# Nanobody replacements against a PepSY domain-containing protein

The target is a PepSY domain-containing protein from Gammaproteobacteria.

Target sequence: RDAGTIKSFEELNKNAIAKHPGSSVHDTELEEEYGRYIYQVELRDPQGVKWDLELDAATGAVLKDHQAD

Starting nanobody, numbered sequentially along the chain: QVQLVESGGGSVQAGGSLRLSCAASGKTDGLKAVGWFRQAPGKEREGVAALISIGDWTYYADSVKGRFTVSLDNAKNTVYLQMNSLKPEDTALYYCAAVESKKFRPLGPESYDYWGQGTQVTVSA

Modelled complex:
Amino acid sequence: RDAGTIKSFEELNKNAIAKHPGSSVHDTELEEEYGRYIYQVELRDPQGVKWDLELDAATGAVLKDHQAD
Amino acid sequence: QVQLVESGGGSVQAGGSLRLSCAASGKTDGLKAVGWFRQAPGKEREGVAALISIGDWTYYADSVKGRFTVSLDNAKNTVYLQMNSLKPEDTALYYCAAVESKKFRPLGPESYDYWGQGTQVTVSA
Repeated sequence: RDAGTIKSFEELNKNAIAKHPGSSVHDTELEEEYGRYIYQVELRDPQGVKWDLELDAATGAVLKDHQAD
Repeated sequence: QVQLVESGGGSVQAGGSLRLSCAASGKTDGLKAVGWFRQAPGKEREGVAALISIGDWTYYADSVKGRFTVSLDNAKNTVYLQMNSLKPEDTALYYCAAVESKKFRPLGPESYDYWGQGTQVTVSA
């Protein structure tokens, strides 16, 4: 795919929030894993629940989505 | 060790352009990103743009999108920040910085390991 093309910060956050509508972004990091970049984001939903997500930065796909403590 | 030297700063009128250079030397093969940061008097240092080494992935602060472009000349180990349509609010001391860690915040100054001395950009109305 387009290895040199990645999604914008806004688009990655939008994709993450779509998994937990109404959430706010509280923390973000970028991590390189075996030649690709993973966007890590912590969300807090309207009920105060924390969600840890990982997205493929190039495709915007959600790779992990689980409730954080 | 990595050394970073910025150049290209100066004074311009609003609407003008400048190109900043960040020359990197030393053991640069482990760097994951080079970022540009700026600090205006009385304000906190903020991230402006970052270039991620793999795939030339670029990251911009909202305030500069469409006006600034970050690029790399691999042969010279030099990263550029092309600044167009400059505004008085762009006035600041501009730093380049580099990170070796595989995990970092692209526009977060705390993630960056090496810093240049800074180059002044002044944009007059």

Nothing here is measured in a lab: the structures and the effect of each replacement are computer predictions.

## Round 1: R105→F

Problem: What does R105→F in the binder's CDR3 do?

Solution: Predicted binding is weaker. R105 forms a salt bridge with target D27, hydrogen-bonds to the backbone of T28 and lies against E29. With phenylalanine, the complex has no reliable predicted arrangement. A ring with no polar group may be poorly suited to this acidic patch. The starting design remains the template, the best design so far.

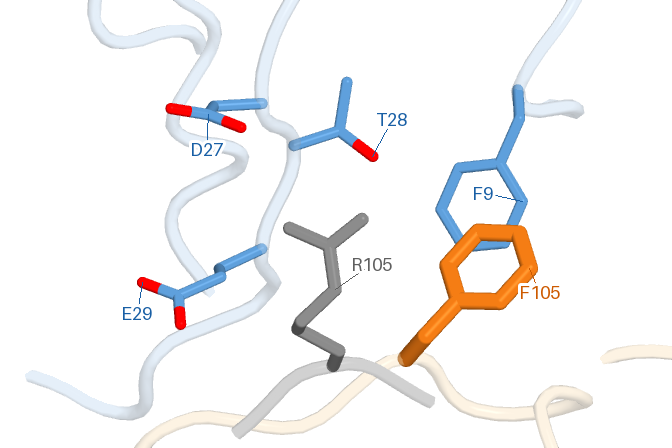
R105→F near target D27, T28 and E29, with the old side chain gray, the new one orange and target residues blue. The close-ups each come from a single predicted structure, whose polar contacts are dashed; the text counts only contacts that most of the models share.

## Round 2: P106→L

Problem: How does the binder respond to P106→L in CDR3?

Solution: The predicted effect is large and positive. P106 rests against target L30, whereas leucine contacts F9 and T28 and makes a backbone hydrogen bond with T28. Unlike proline, leucine has a backbone NH to donate, which may help it pair with this target strand.

The binder also shifts. Its I52 moves from target Y37 to F9, its K103 loses a hydrogen bond to Q40, and its R105 gives up one to T28 while settling against D27. The gain may therefore reflect the whole rearrangement. L106 joins the template.

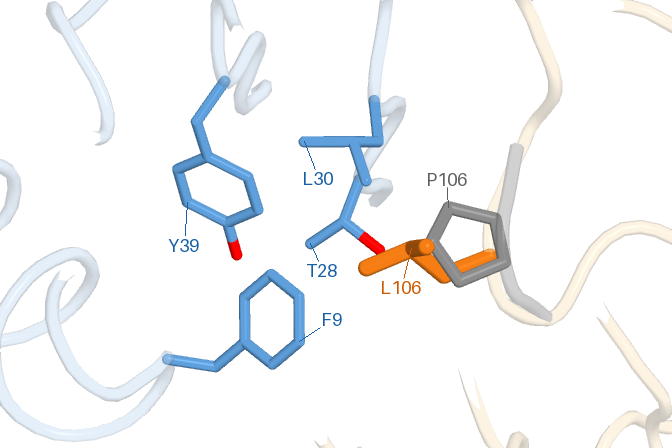
P106→L with target F9, T28, L30 and Y39, the old binder overlaid on the new pose.

## Round 3: K32→F

Problem: What follows from K32→F in CDR1?

Solution: Predicted binding is stronger. The binder's K32 originally formed a salt bridge with target E32, but in the current template it has no consistent partner. Phenylalanine lies against target L30, E32 and Y37, probably covering nonpolar surface that lysine leaves unused. Although binder R105 loses contact with E29, F32 is carried forward.

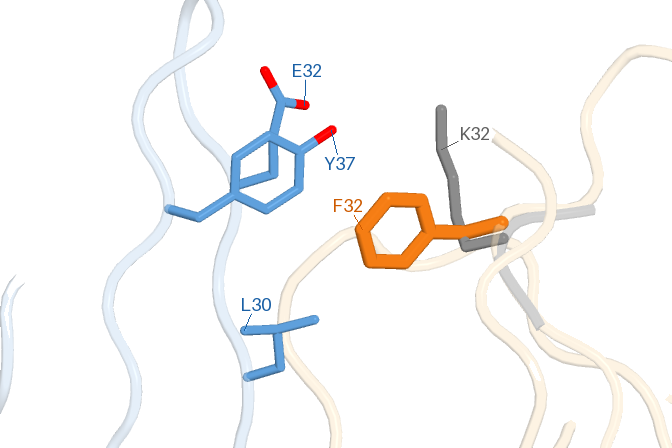
K32→F beside target L30, E32 and Y37.

## Round 4: L106→S

Problem: How does L106→S in CDR3 compare with the template?

Solution: Predicted binding is much weaker. L106 now sits against target F9 and L30 and keeps its backbone bond to T28, while the serine variant cannot be placed with confidence. Serine also has a backbone NH, so leucine's nonpolar bulk seems to matter as well. L106 stays.

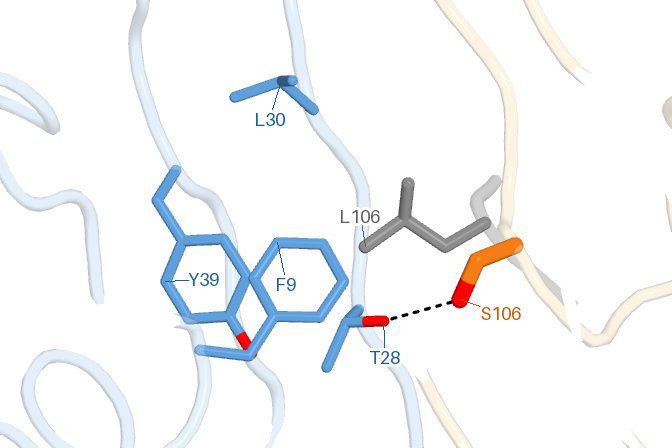
L106→S with target F9, T28, L30 and Y39.

## Round 5: I54→V

Problem: What is the effect of I54→V in CDR2?

Solution: The predicted effect is positive. I54 presses against target Y37, and the shorter valine only grazes it. Elsewhere, binder L106 gains contact with target Y39. Removing a methyl group may let the binder seat itself better, although the contacts do not establish this. V54 enters the template.

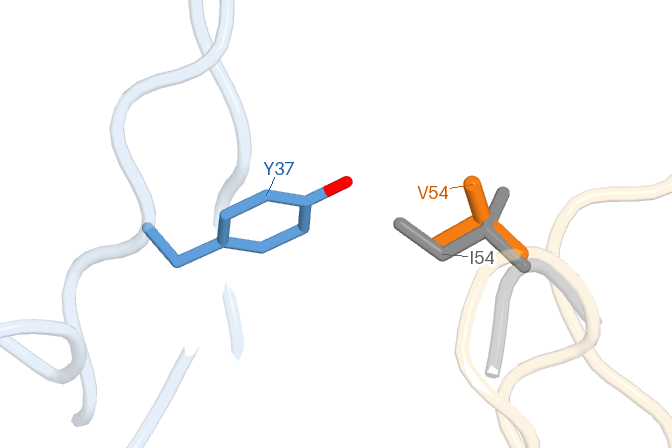
I54→V next to target Y37.

## Round 6: I52→V

Problem: What happens with I52→V, also in CDR2?

Solution: Here the predicted effect is negative. Both side chains contact target F9 and L30. Binder W57 gains contact with F9, but L106 loses Y39. Valine may fill the space between these nonpolar target residues less completely. The template keeps I52.

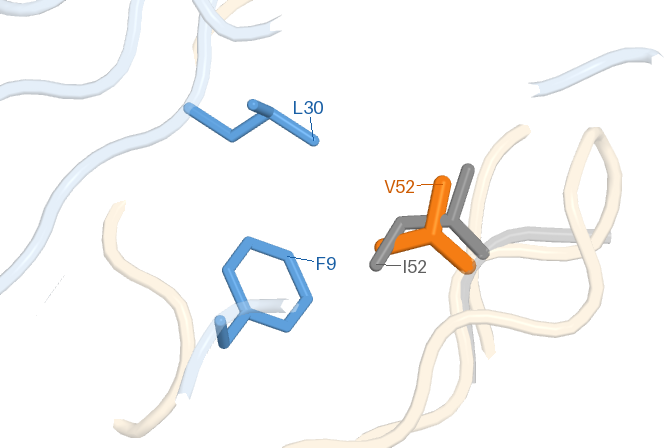
I52→V with target F9 and L30.

## Round 7: F32→L

Problem: How does F32→L in CDR1 fare?

Solution: Predicted binding becomes much weaker. F32 spans target L30, E32 and Y37, whereas leucine just brushes Y37. Binder K103 trades its packing against E29 for a salt bridge with it and a hydrogen bond to Q40, and R105 regains E29, but these changes do not compensate. The site appears to need the ring's broad face, beyond simple hydrophobicity. F32 stays.

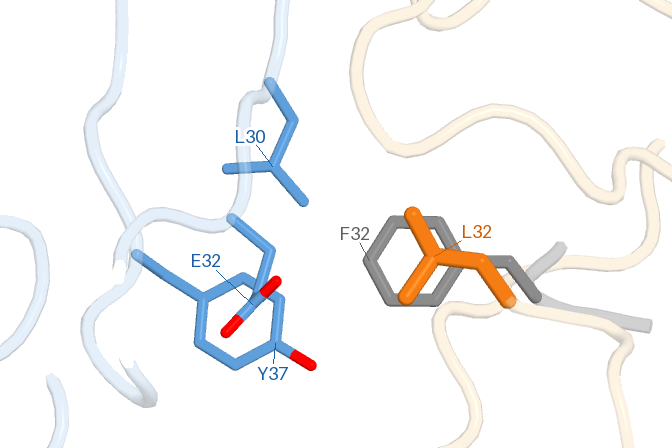
F32→L beside target L30, E32 and Y37.

## Round 8: Y59→D

Problem: What does Y59→D in CDR2 do?

Solution: The predicted effect is strongly negative. Y59 lies against target F9 and T28, and with aspartate no dependable binding arrangement emerges. A short, charged side chain is probably a poor substitute for a ring next to F9. Y59 is retained.

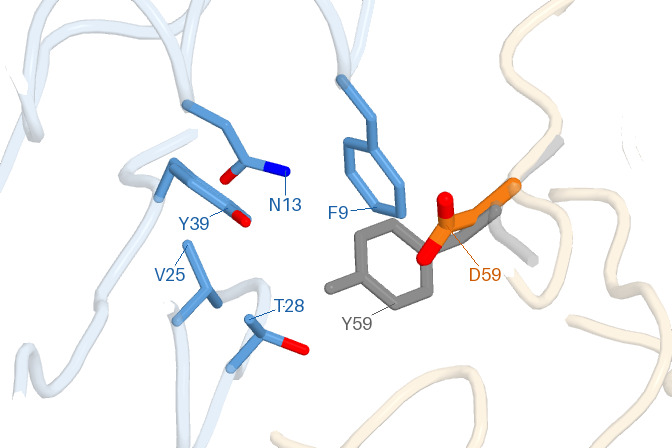
Y59→D with target F9, N13, V25, T28 and Y39.

## Round 9: Y59→K

Problem: What about Y59→K at the same position?

Solution: Predicted binding is again much weaker. Tyrosine's contacts with target F9 and T28 give way to an uncertain placement of the binder. Since both charges fare badly, the likely cause is loss of the ring, or the presence of any charge here. The template is unchanged.

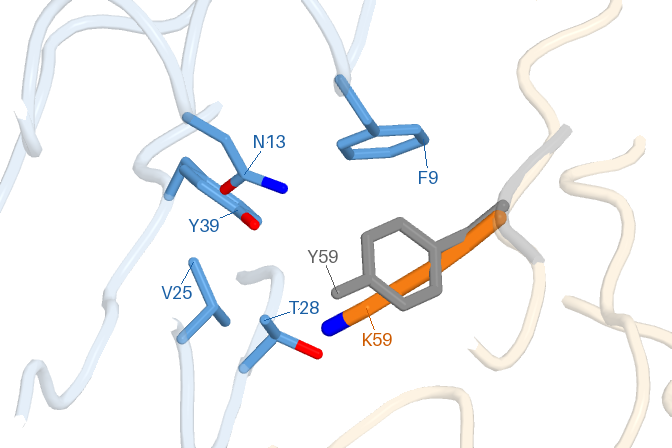
Y59→K overlaid on the template's pose, with target F9, N13, V25, T28 and Y39.

## Round 10: I52→W

Problem: How does the design respond to I52→W in CDR2?

Solution: A large negative effect is predicted. Isoleucine fits against target F9 and L30, but the tryptophan variant finds no convincing pose. Its double ring may be too bulky for the space. Together with the valine result, this suggests a narrow size preference, and I52 stays.

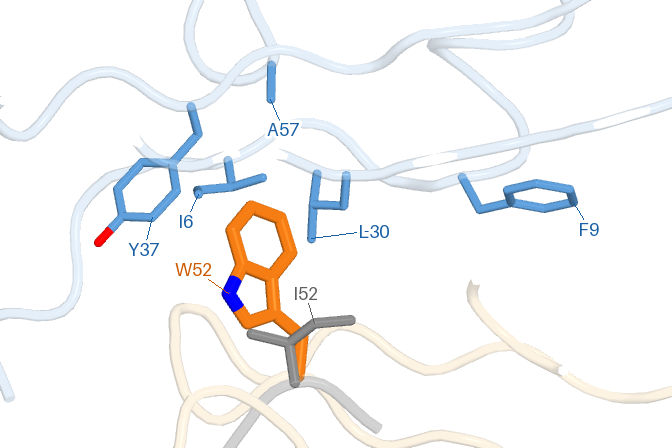
I52→W among target I6, F9, L30, Y37 and A57.

## Round 11: F104→M

Problem: What comes of F104→M in CDR3?

Solution: Predicted binding is weaker. Both residues make the same backbone hydrogen bond with target L30. Binder W57 changes partners, leaving T5, contacting F9 and L30, and hydrogen-bonding to the backbone of K7. Phenylalanine may help hold the binder's loops in place, though its own contacts do not explain the difference. F104 is kept.

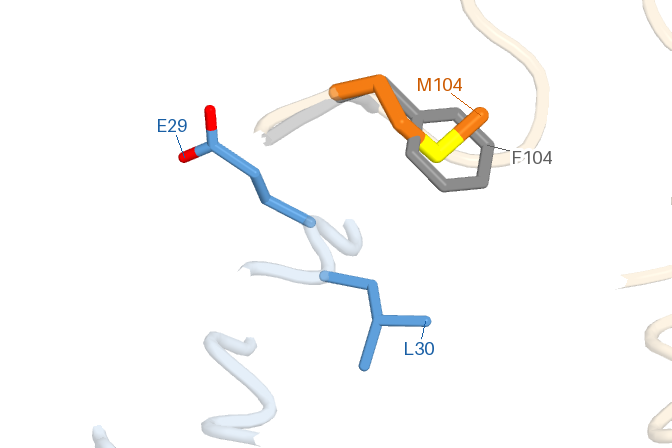
F104→M near target E29 and L30.

## Round 12: K103→R

Problem: How does K103→R in CDR3 affect the design?

Solution: The predicted effect is large and negative. Both side chains lie along target E29 and E31, and arginine adds a salt bridge with E29. The contacts leave the loss unexplained, but they show that an extra charge pair need not improve a prediction. K103 remains.

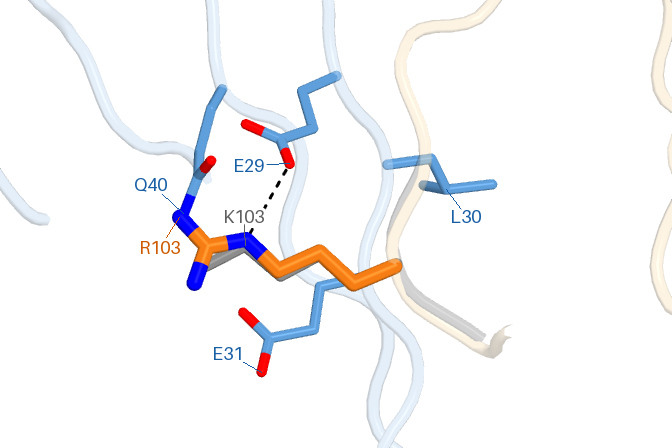
K103→R with target E29, L30, E31 and Q40.

## Round 13: F104→Y

Problem: What results from F104→Y in CDR3?

Solution: Predicted binding is far weaker. Tyrosine preserves the backbone bond with target L30 and adds packing against it. However, binder F32 loses its contacts with target L30, E32 and Y37. The added hydroxyl may disturb that neighboring ring. As with methionine, the contacts of another binder residue change, and F104 stays.

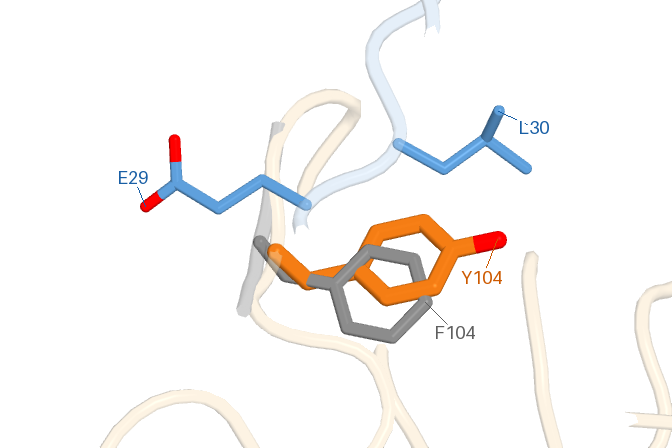
F104→Y near target E29 and L30.

## Round 14: I52→Y

Problem: How does I52→Y in CDR2 compare?

Solution: The prediction is strongly negative. In place of isoleucine's fit against target F9 and L30, tyrosine yields no trustworthy pose. Like tryptophan, it probably crowds a space suited to a medium-sized aliphatic side chain. The template retains I52.

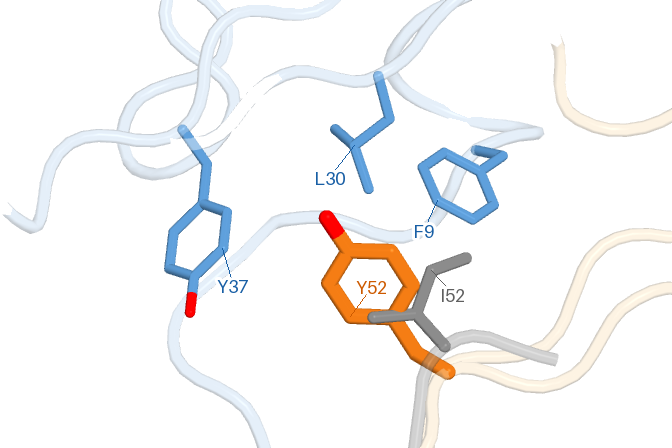
I52→Y with target F9, L30 and Y37.

## Round 15: R105→Y

Problem: What does R105→Y in CDR3 change?

Solution: Predicted binding is about the same. R105 contacts target D27 and forms a salt bridge with it, while tyrosine lies against D27 and E29 without that bridge. Binder L106 gains packing with T28 and loses it with Y39.

The positive charge thus appears dispensable here. Tyrosine's hydroxyl may suit the acidic patch better than phenylalanine's bare ring, but round 1 uses a different template, so the comparison is uncertain. R105 stays.

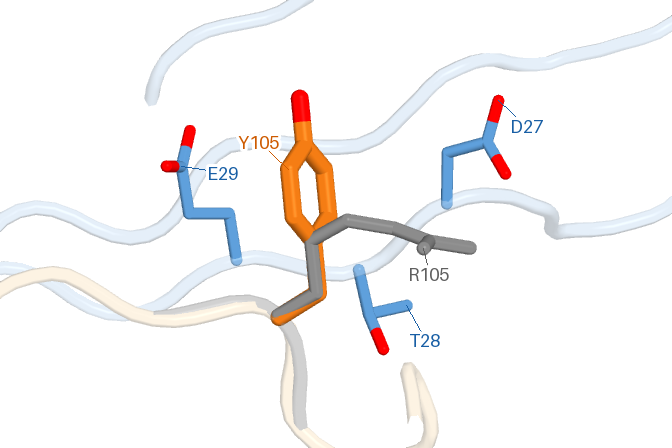
R105→Y beside target D27, T28 and E29.

## Round 16: V54→L

Problem: What is the outcome of V54→L in CDR2?

Solution: The predicted effect is negative. Valine grazes target Y37, and leucine makes only glancing contact with R1 and Y37. Binder L106 loses the Y39 contact that appeared with valine. Both isoleucine and leucine rank below valine, suggesting that less bulk here helps the binder settle elsewhere. V54 is kept.

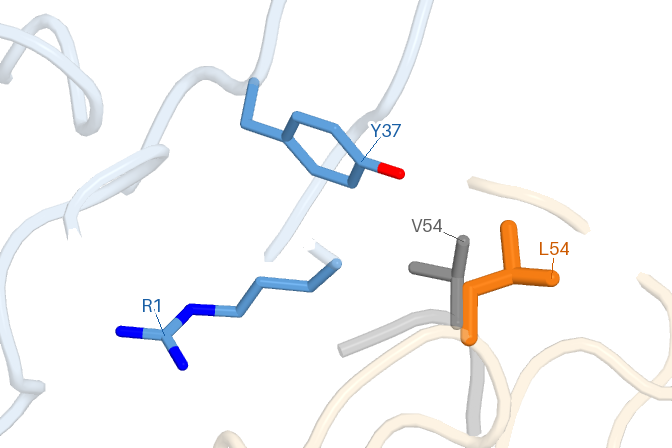
V54→L with target R1 and Y37.

## Round 17: W57→F

Problem: How does W57→F in CDR2 turn out?

Solution: Predicted binding is weaker. W57 reaches target T5, I6 and Y37. Phenylalanine keeps I6 and picks up A3, but loses the other two. The larger ring system is probably needed to span the gap from the target's N-terminal segment to Y37. W57 remains.

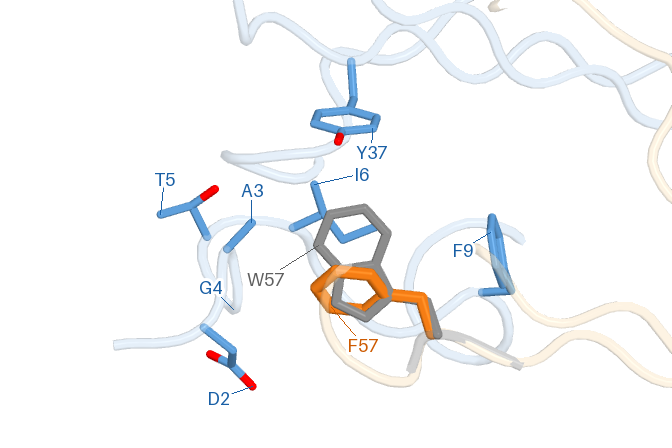
W57→F with target A3, T5, I6, Y37 and nearby residues.

## Round 18: T58→F

Problem: What does T58→F in CDR2 bring?

Solution: Its predicted effect is negative. Threonine and phenylalanine both have only marginal contact with target F9, so the ring adds no useful packing. The contacts offer no clear reason for the decline. T58 stays.

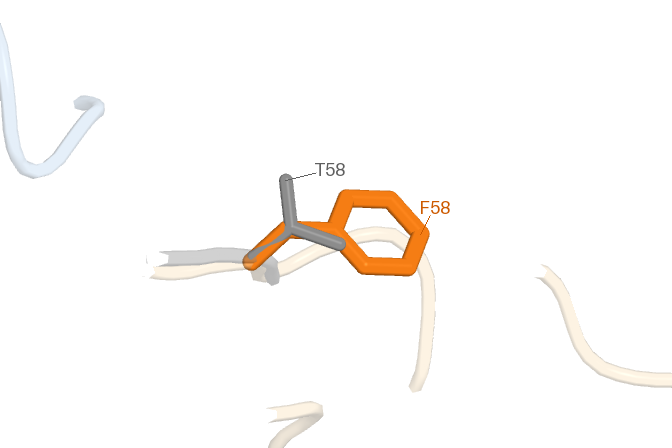
T58→F, with no target residue close enough to be drawn.

## The final design

The best design carries P106→L, K32→F and I54→V. Its predicted binding is much stronger than that of the starting nanobody, and its interface is modelled with confidence.

Final sequence: QVQLVESGGGSVQAGGSLRLSCAASGKTDGLFAVGWFRQAPGKEREGVAALISVGDWTYYADSVKGRFTVSLDNAKNTVYLQMNSLKPEDTALYYCAAVESKKFRLLGPESYDYWGQGTQVTVSA

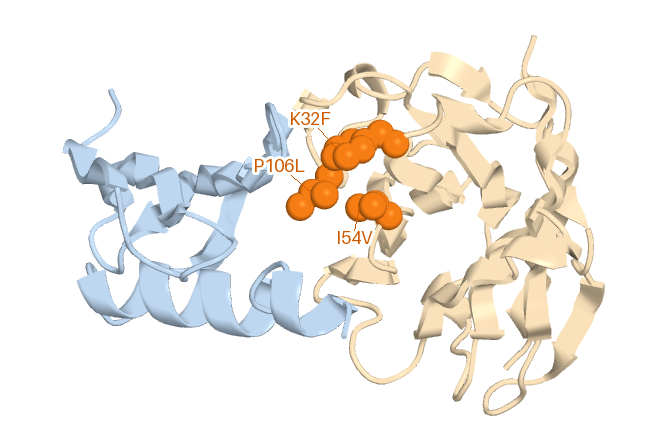
The final complex, with the target pale blue, the binder pale orange and the changed side chains as orange spheres.

## What this target wants from a binder

The predictions favor close coverage of the target's nonpolar surface around F9, L30 and Y37. On the binder, that means a medium-sized aliphatic residue at 52 (isoleucine), leucine at 106, and rings at 32 (phenylalanine), 57 (tryptophan) and 59 (tyrosine). Valine is preferred at 54, where larger side chains fare worse.

They also favor backbone pairing along the target's strand, with binder K102, F104 and L106 hydrogen-bonding to E32, L30 and T28. Among the nearby acidic residues, K102 forms a salt bridge with E32, and K103 lies along E29 and E31. Position 105, beside D27, accepts arginine or tyrosine.

The predictions disfavor proline or serine at 106, lysine or leucine at 32, charges at 59, and either valine or large rings at 52. They also count against phenylalanine at 57 or 58 and, in the starting design, at 105. Even conservative replacements such as K103→R, F104→Y and F104→M weaken predicted binding, so precise fit appears to matter more than adding contacts or salt bridges.